Designing a helical minibinder against ribosome-binding factor A

This site on ribosome-binding factor A from Eubacteriales mixes nonpolar side chains with hydroxyls and charges, spread over helices, strands and loops. Covering nonpolar surface is generally favorable, but a polar group stripped of water needs a new partner, and a binder has to satisfy both demands at once.

Target sequence: MSYQRAERIAEEIKRELSDILRSHVRDPRITEMVSVVKVEVSKDLRHAKIYVSVLGDKEEKQKTMEGLDRATGFIRKELGQRLGLRYVPEIRFILDESIEYSIHIAQKIEELKKKEQDENQ

Starting binder, 65 residues: QSLTEILEELVELTKKLVKYAKKKEIRKVYRILKSFIEKNVSKEEQQVFIDILIELMNYFLKLKQ

In silico complex, binder last:
């Protein structure tokens, strides 16, 4: 197994999970103000850590994390179907409270958009 | 407008609205800024901008404290 496969699966999980959380999860504990910040997939592809950012107070964050934990089975099923994986990684949700990480992501995306514009010229 | 210019406007709007928002108004501010994204950003790009919005709001809220 290569690091490249785990990284590709992590990127696919991040994209599909963002859609699942906004469109298909109907747990009232889960606030709409949730972002999937980062996904780490183990080298053996058996485990995935899902780092989420939640906008809200401490109680809203805790309720959202409880709702995500309750929805893990549903989410794994949806990911398996969308990604065509025979063995879907076990998923663990982790609340990310890092502000510096958030700003780094925004800056990196802006830099990629500037590169895209320069190439079109 | 380019995506970079839209992102710059989003950052300025977020900073301004969060600065004056009370705690009970944070969900309302989020909805306003999400609507801005939906009107100005193509569907393909909206998810990325919404993720950035949530992180920006967290950032500016922590600065108030």
């Amino acid at each position: 197994m290569s690091y490249q496969r785990a990284e590709r699966i992590a990127e696919e999980i991040k994209r599909e999970l963002s859609d699942i959380l906004r469109s298909h999860v109907r747990d009232p504990r889960i606030t709409e103000m949730v972002s999937v910040v980062k996904v780490e997939v183990s080298k053996d592809l058996r485990h995935a850590k899902i780092y989420v950012s939640v906008l809200g107070d401490k109680e809203e964050k805790q309720k959202t994390m409880e709702g995500l934990d309750r929805a893990t089975g549903f989410i794994r099923k949806e990911l398996g179907q969308r990604l065509g994986l025979r063995y879907v990684p076990e998923i663990r949700f982790i609340l990310d409270e890092s502000i510096e990480y958030s700003i780094h992501i925004a800056q990196k995306i802006e830099e990629l958009k500037k590169k895209e514009q320069d190439e079109n010229q | 407008q380019s995506l970079t210019e839209i992102l710059e406007e989003l950052v300025e709007l977020t900073k301004k609205l969060v600065k004056y928002a009370k705690k009970k108004e944070i969900r309302k501010v989020y909805r306003i800024l999400k609507s801005f994204i939906e009107k100005n950003v193509s569907k393909e790009e909206q998810q990325v901008f919404i993720d950035i919005l949530i992180e920006l709001m967290n950032y500016f809220l922590k600065l108030k404290q």

All structures and binding effects here come from computational prediction, not laboratory measurement. Each design is built on the current lead, initially the starting binder, and its edits are kept only if it becomes the new lead.

Thr4Tyr/Ile50Tyr yields a binder predicted to grip the target less firmly than the current lead. In the binder, Thr4 on helix 1 grazes target Lys113, and Ile50 on helix 3 rests against target Arg22. The variant cannot be placed reliably, so crowding by either ring is only a guess.

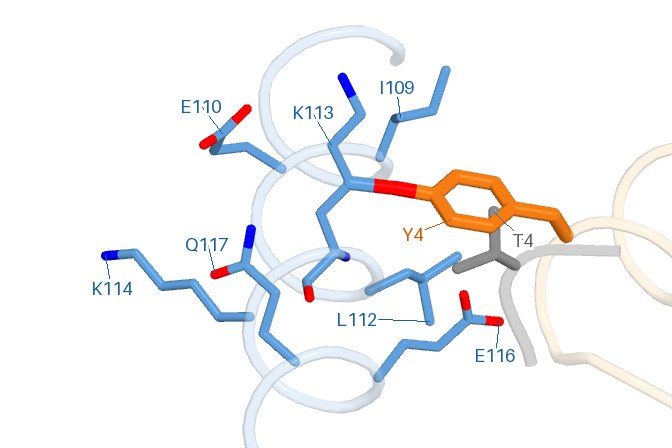
Thr4Tyr near target Lys113 and Glu116, with the old side chain gray, the new one orange and target residues blue. Dashes in these pictures mark polar contacts in a single prediction; only those that persist from model to model count as bonds in the text.

Swap in Thr4Ser/Lys62Trp and predicted binding stays about the same. Ser4 hydrogen-bonds to target Glu116, while Trp62, late in helix 3, lies against target Ile99 as lysine does. An exposed hydrogen bond competes with water, which may explain the lack of gain.

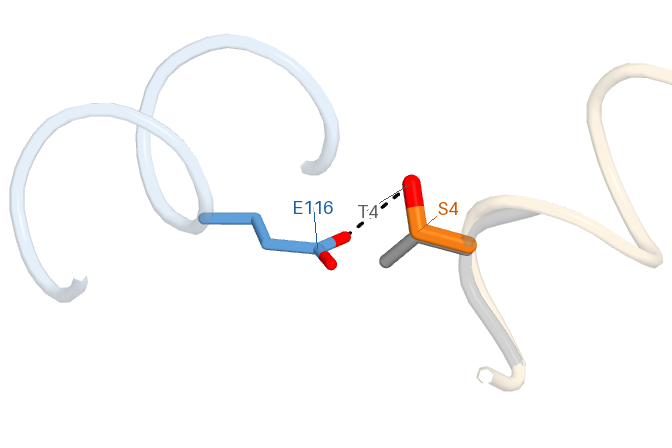
Thr4Ser beside target Glu116, with the old binder laid onto the new pose.

Arg31Lys/Asn58Phe is flagged for a predicted loss of affinity. In the lead, Arg31 on helix 2 forms a salt bridge with target Glu32, and Asn58 on helix 3 hydrogen-bonds to target Ser53. Phenylalanine's side chain cannot make that bond, but without a trustworthy pose the cause remains open.

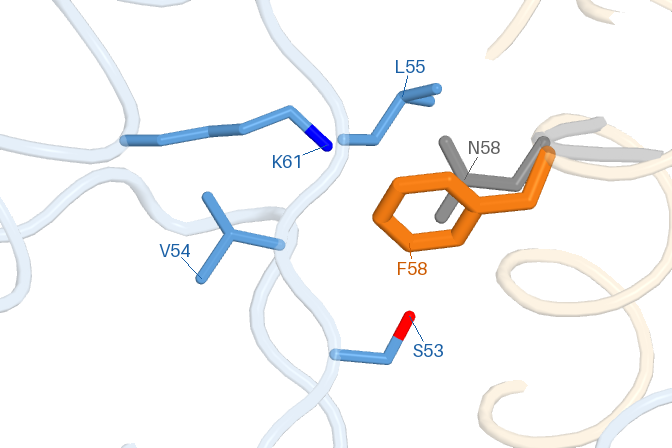
Asn58Phe near target Ser53, Val54 and Leu55, with the variant laid onto the earlier pose.

With Thr4Glu/Glu55Asn, the binder is expected to hold about as firmly as before. Glu4 only brushes target Leu112 and Glu116. Position 55, on helix 3, trades contact with target Ile105 for contact with Tyr101 and hydrogen bonds to Ser35 and Ser53. Those bonds may merely repay the cost of shedding water.

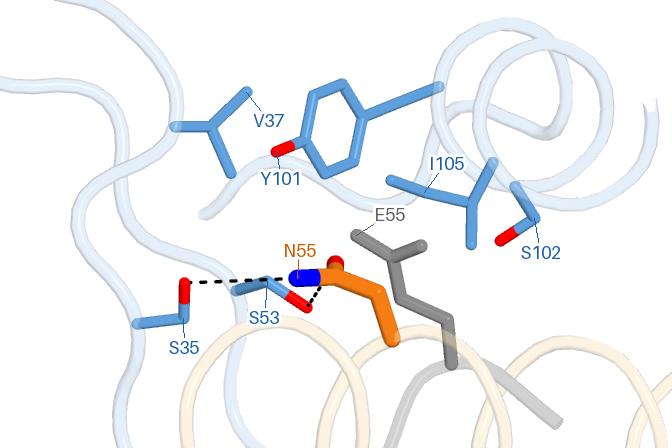
Glu55Asn among target Ser35, Ser53, Tyr101 and Ile105.

Glu45Tyr yields a binder whose modelled grip roughly matches the lead's. Glu45, on helix 3, has no steady partner, whereas tyrosine lies against target Lys115 and Glu119, hydrogen-bonding to the former's backbone and to the latter. The pose also shifts, bringing binder Glu44 near the like charge of target Glu119, which could offset the new contacts.

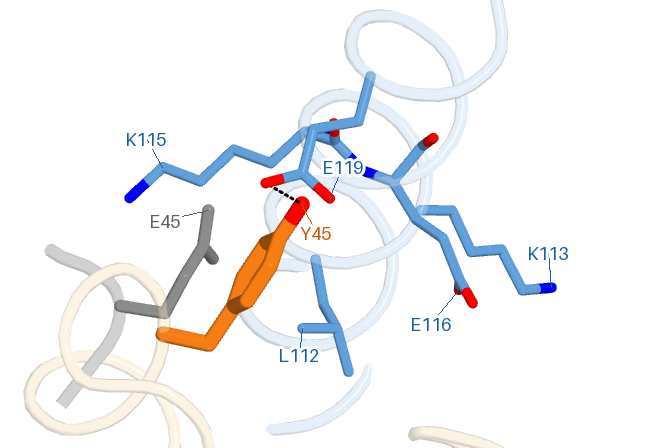
Glu45Tyr near target Leu112, Lys115 and Glu119.

Swap in Glu55Leu/Asn58Leu and the binder is predicted to be far stronger. Binder Leu55 keeps the contact with target Ile105 and adds Val37 and His104. Binder Leu58 gives up the hydrogen bond to target Ser53 and nestles against Val54, Leu55 and Tyr101. Burial of this largely nonpolar patch probably explains the gain, though neither edit is tested alone. This design becomes the current lead.

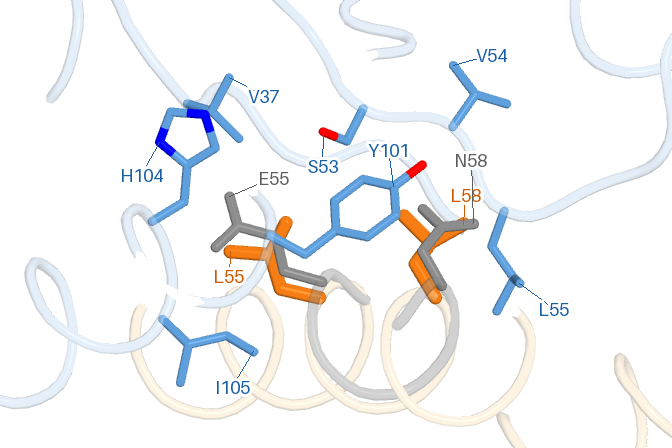
Glu55Leu/Asn58Leu with target Val37, Val54, Leu55, Tyr101, His104 and Ile105.

Glu5Asp is flagged as making little difference to predicted affinity. This helix 1 position has no steady target contact with either side chain, and its charge is preserved.

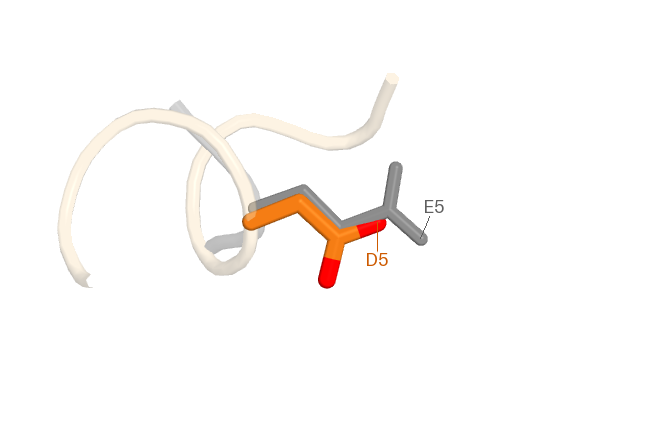
Glu5Asp, with no target residue close enough to draw.

With Tyr59His, the computed hold is about as firm as the lead's. Tyr59, on helix 3, skims target Tyr101 and Ile105, and histidine settles against Ile105. Either ring seems acceptable here.

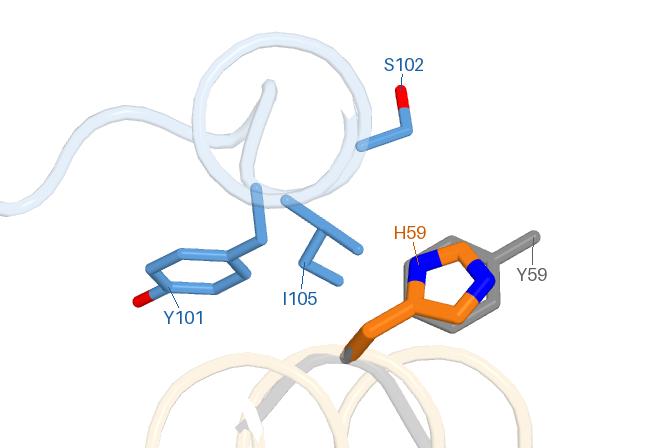
Tyr59His near target Tyr101, Ser102 and Ile105.

Glu45Tyr/Gln47Asn yields a binder predicted to grip more firmly. In this lead, Glu45 pairs with target Lys115 but sits near the like charge of Glu119. Tyrosine instead hydrogen-bonds to Glu119 and spreads over target Leu112, Lys115 and Glu116. Nearby on helix 3, position 47 exchanges a hydrogen bond to target Arg22 for contact with Ser18. Since Glu45Tyr alone is neutral in the starting binder, the gain could reflect Asn47, the pairing or the leucines now present. Both edits enter the current lead.

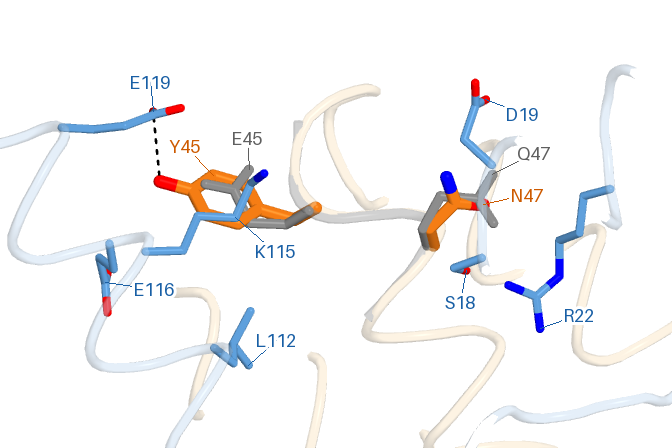
Glu45Tyr/Gln47Asn with target Ser18, Arg22, Leu112, Lys115, Glu116 and Glu119.

Swap in Tyr30Ala/Val48Leu and the modelled binder ends up weaker. Leu48, on helix 3, adds target Glu111 to valine's contact with Leu112. On helix 2, Ala30 still meets target Met33 but no longer reaches Glu32, and the salt bridge from binder Arg31 disappears. Losing the ring plausibly outweighs the added contact.

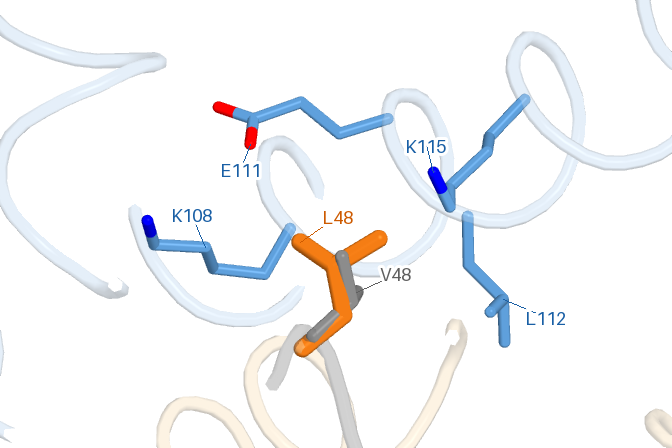
Val48Leu near target Lys108, Glu111, Leu112 and Lys115.

Leu58Trp/Tyr59Val is flagged for a large predicted loss of affinity. Trp58 retains target Leu55 but exchanges Val54 and Tyr101 for Glu100 and Ile103. Val59 loses tyrosine's contacts with target Tyr101 and Ile105 and only grazes Ile103. The whole binder shifts, perhaps because tryptophan is too bulky for leucine's place.

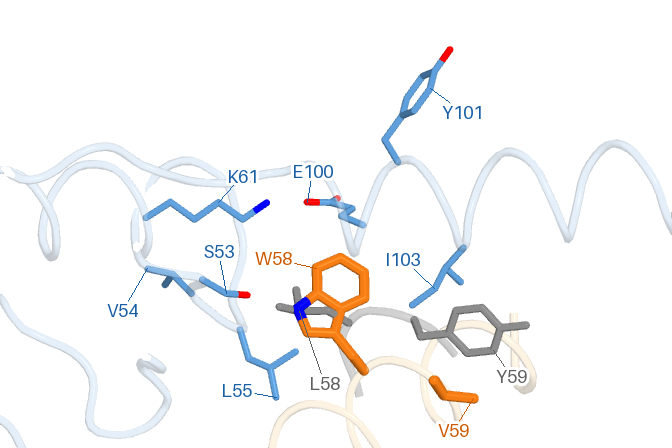
Leu58Trp/Tyr59Val near target Val54, Leu55, Glu100, Tyr101 and Ile103.

With Ile54Arg/Tyr59Leu, the binder is expected to hold far less firmly. In the lead, Ile54 on helix 3 sits against target Met33, Val34 and Ser35, and Tyr59 against target Tyr101 and Ile105. No dependable pose emerges for the variant. Forcing a long, charged side chain into isoleucine's place is a likely but unproven cause.

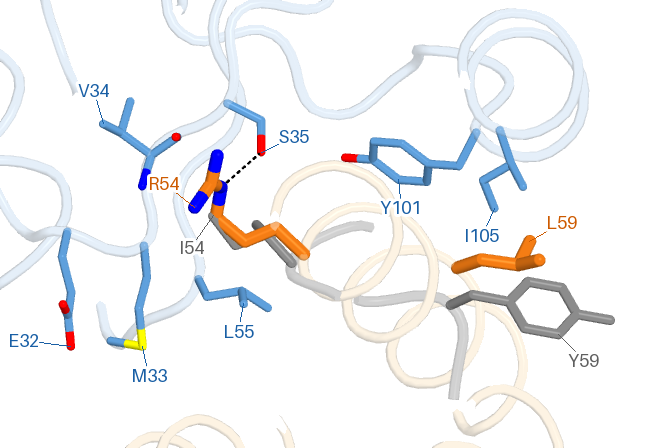
Ile54Arg/Tyr59Leu with target Met33, Val34, Ser35, Tyr101 and Ile105.

Asn47His/Leu58Asn yields a binder with a far weaker predicted grip. Position 47 moves from target Ser18 to a hydrogen bond with Arg22. Asn58 recovers its bond to target Ser53 and keeps Tyr101, but leaves Val54 and Leu55, while the binder's own Leu55 loses target Val37. The hydrogen bonds apparently cannot replace the nonpolar packing.

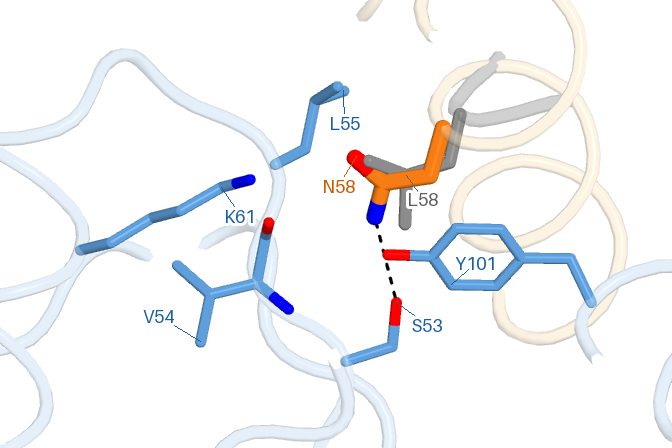
Leu58Asn near target Ser53, Val54, Leu55 and Tyr101.

Swap in Arg27Lys and computed binding is much like the lead's. This helix 2 residue stays against target Met33 but loses its salt bridge to Glu60, suggesting that the bridge contributes little.

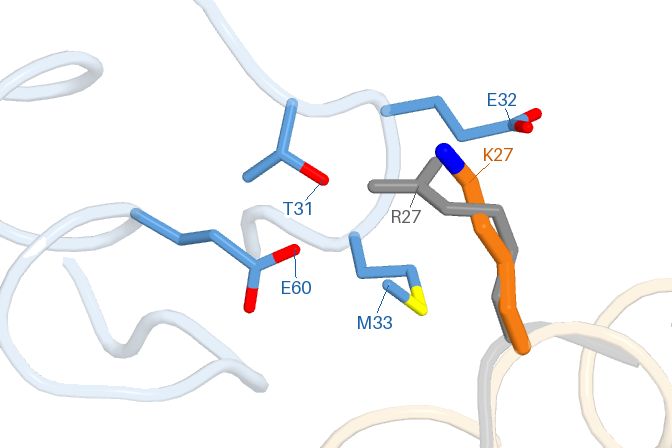
Arg27Lys near target Met33 and Glu60.

Tyr30Leu is flagged for a large drop in predicted affinity. Leucine keeps tyrosine's contacts with target Glu32 and Met33 and even adds target Leu55. However, binder Arg31 and Lys34 both lose their salt bridges to Glu32. The Arg31 bridge also vanishes in the alanine design, so tyrosine may help align these charges.

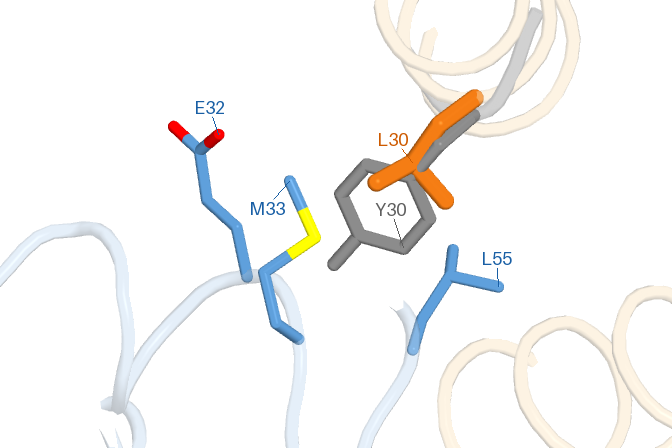
Tyr30Leu with target Glu32, Met33 and Leu55.

With Arg27Leu/Ile54Thr, the modelled hold is far less firm. Leu27 touches target Glu32 and Met33 but cannot bridge to Glu60, and Thr54 keeps target Met33 and Ser35 but loses Val34. Because the Lys27 design tolerates losing that bridge, suspicion falls on the smaller, more polar threonine, although its effect is not isolated.

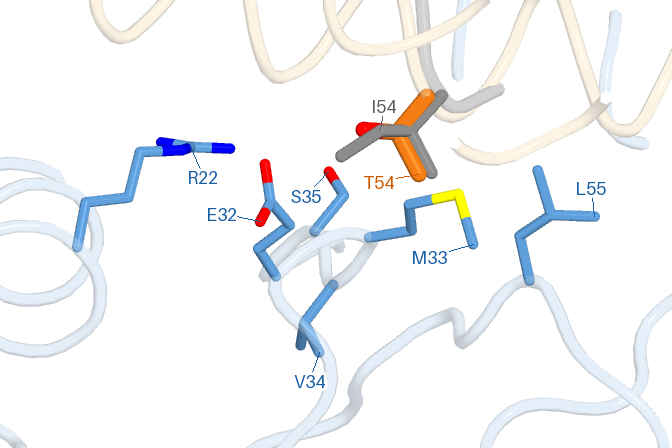
Ile54Thr near target Met33, Val34 and Ser35.

Lys62His yields a binder predicted to grip more firmly. Both side chains lie against target Ile99 and Tyr101, and binder Tyr45 actually loses its hydrogen bond to target Glu119, so the contacts do not explain the gain. A compact, mostly uncharged ring may suit this spot, whereas the larger tryptophan brings no gain in its earlier pairing. This design becomes the current lead.

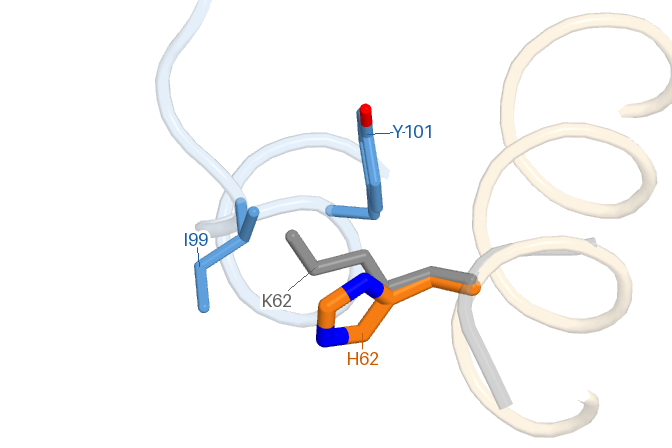
Lys62His beside target Ile99 and Tyr101.

Swap in Arg31His/Lys39Arg and the binder is predicted to be weaker. Position 39, on helix 2, has no steady target contact either way. His31 replaces the salt bridge to target Glu32 with a hydrogen bond, and binder Lys34 loses its bridge too. Binder Arg27 gains one to Glu32, apparently without compensating.

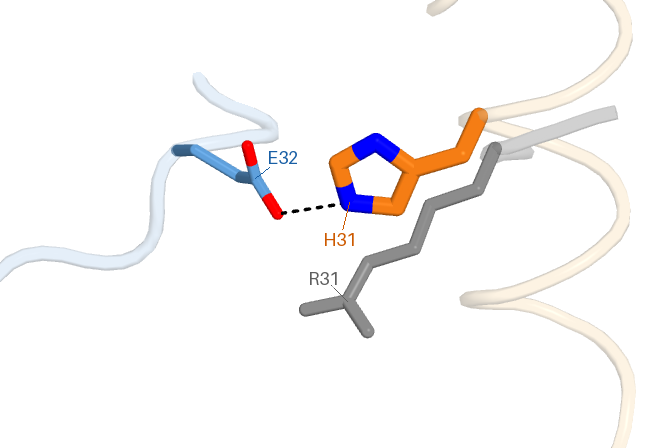
Arg31His beside target Glu32.

The best design overall carries Glu45Tyr/Gln47Asn/Glu55Leu/Asn58Leu/Lys62His and is predicted to bind far more strongly than the start, with a confidently modelled interface.

Final sequence: QSLTEILEELVELTKKLVKYAKKKEIRKVYRILKSFIEKNVSKEYQNVFIDILILLMLYFLHLKQ

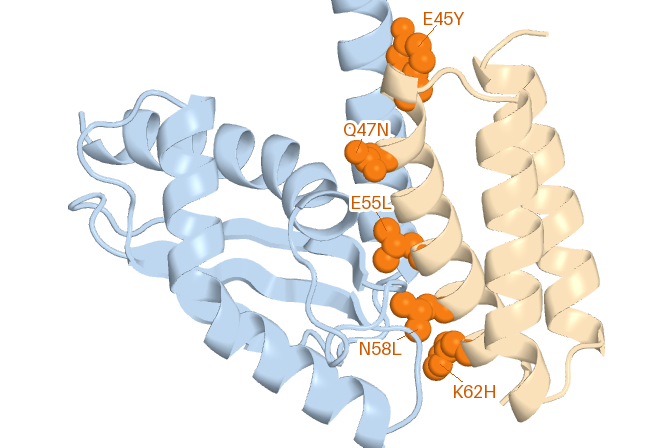
The final complex, with the target pale blue, the binder pale orange and side chains that differ from the start as orange spheres.

The predictions favor medium-sized nonpolar side chains in the middle of binder helix 3: Ile54 against target Met33 through Ser35, Leu55 against target Val37, His104 and Ile105, and Leu58 against target Val54, Leu55 and Tyr101. Around this core they favor His62 beside target Ile99 and Tyr101, and Tyr45 together with Asn47, facing the target's last helix and Ser18 respectively. On binder helix 2 they favor Tyr30, with positive charges at 31 and 34 to meet target Glu32.

The predictions argue against replacing binder Tyr30 with an aliphatic residue and, on the evidence of paired edits, against polar or charged residues at 54 and asparagine or large aromatics at 58. Conservative edits at binder positions 5, 27 and 59 are tolerated, and an added hydrogen bond is no guarantee of stronger predicted binding.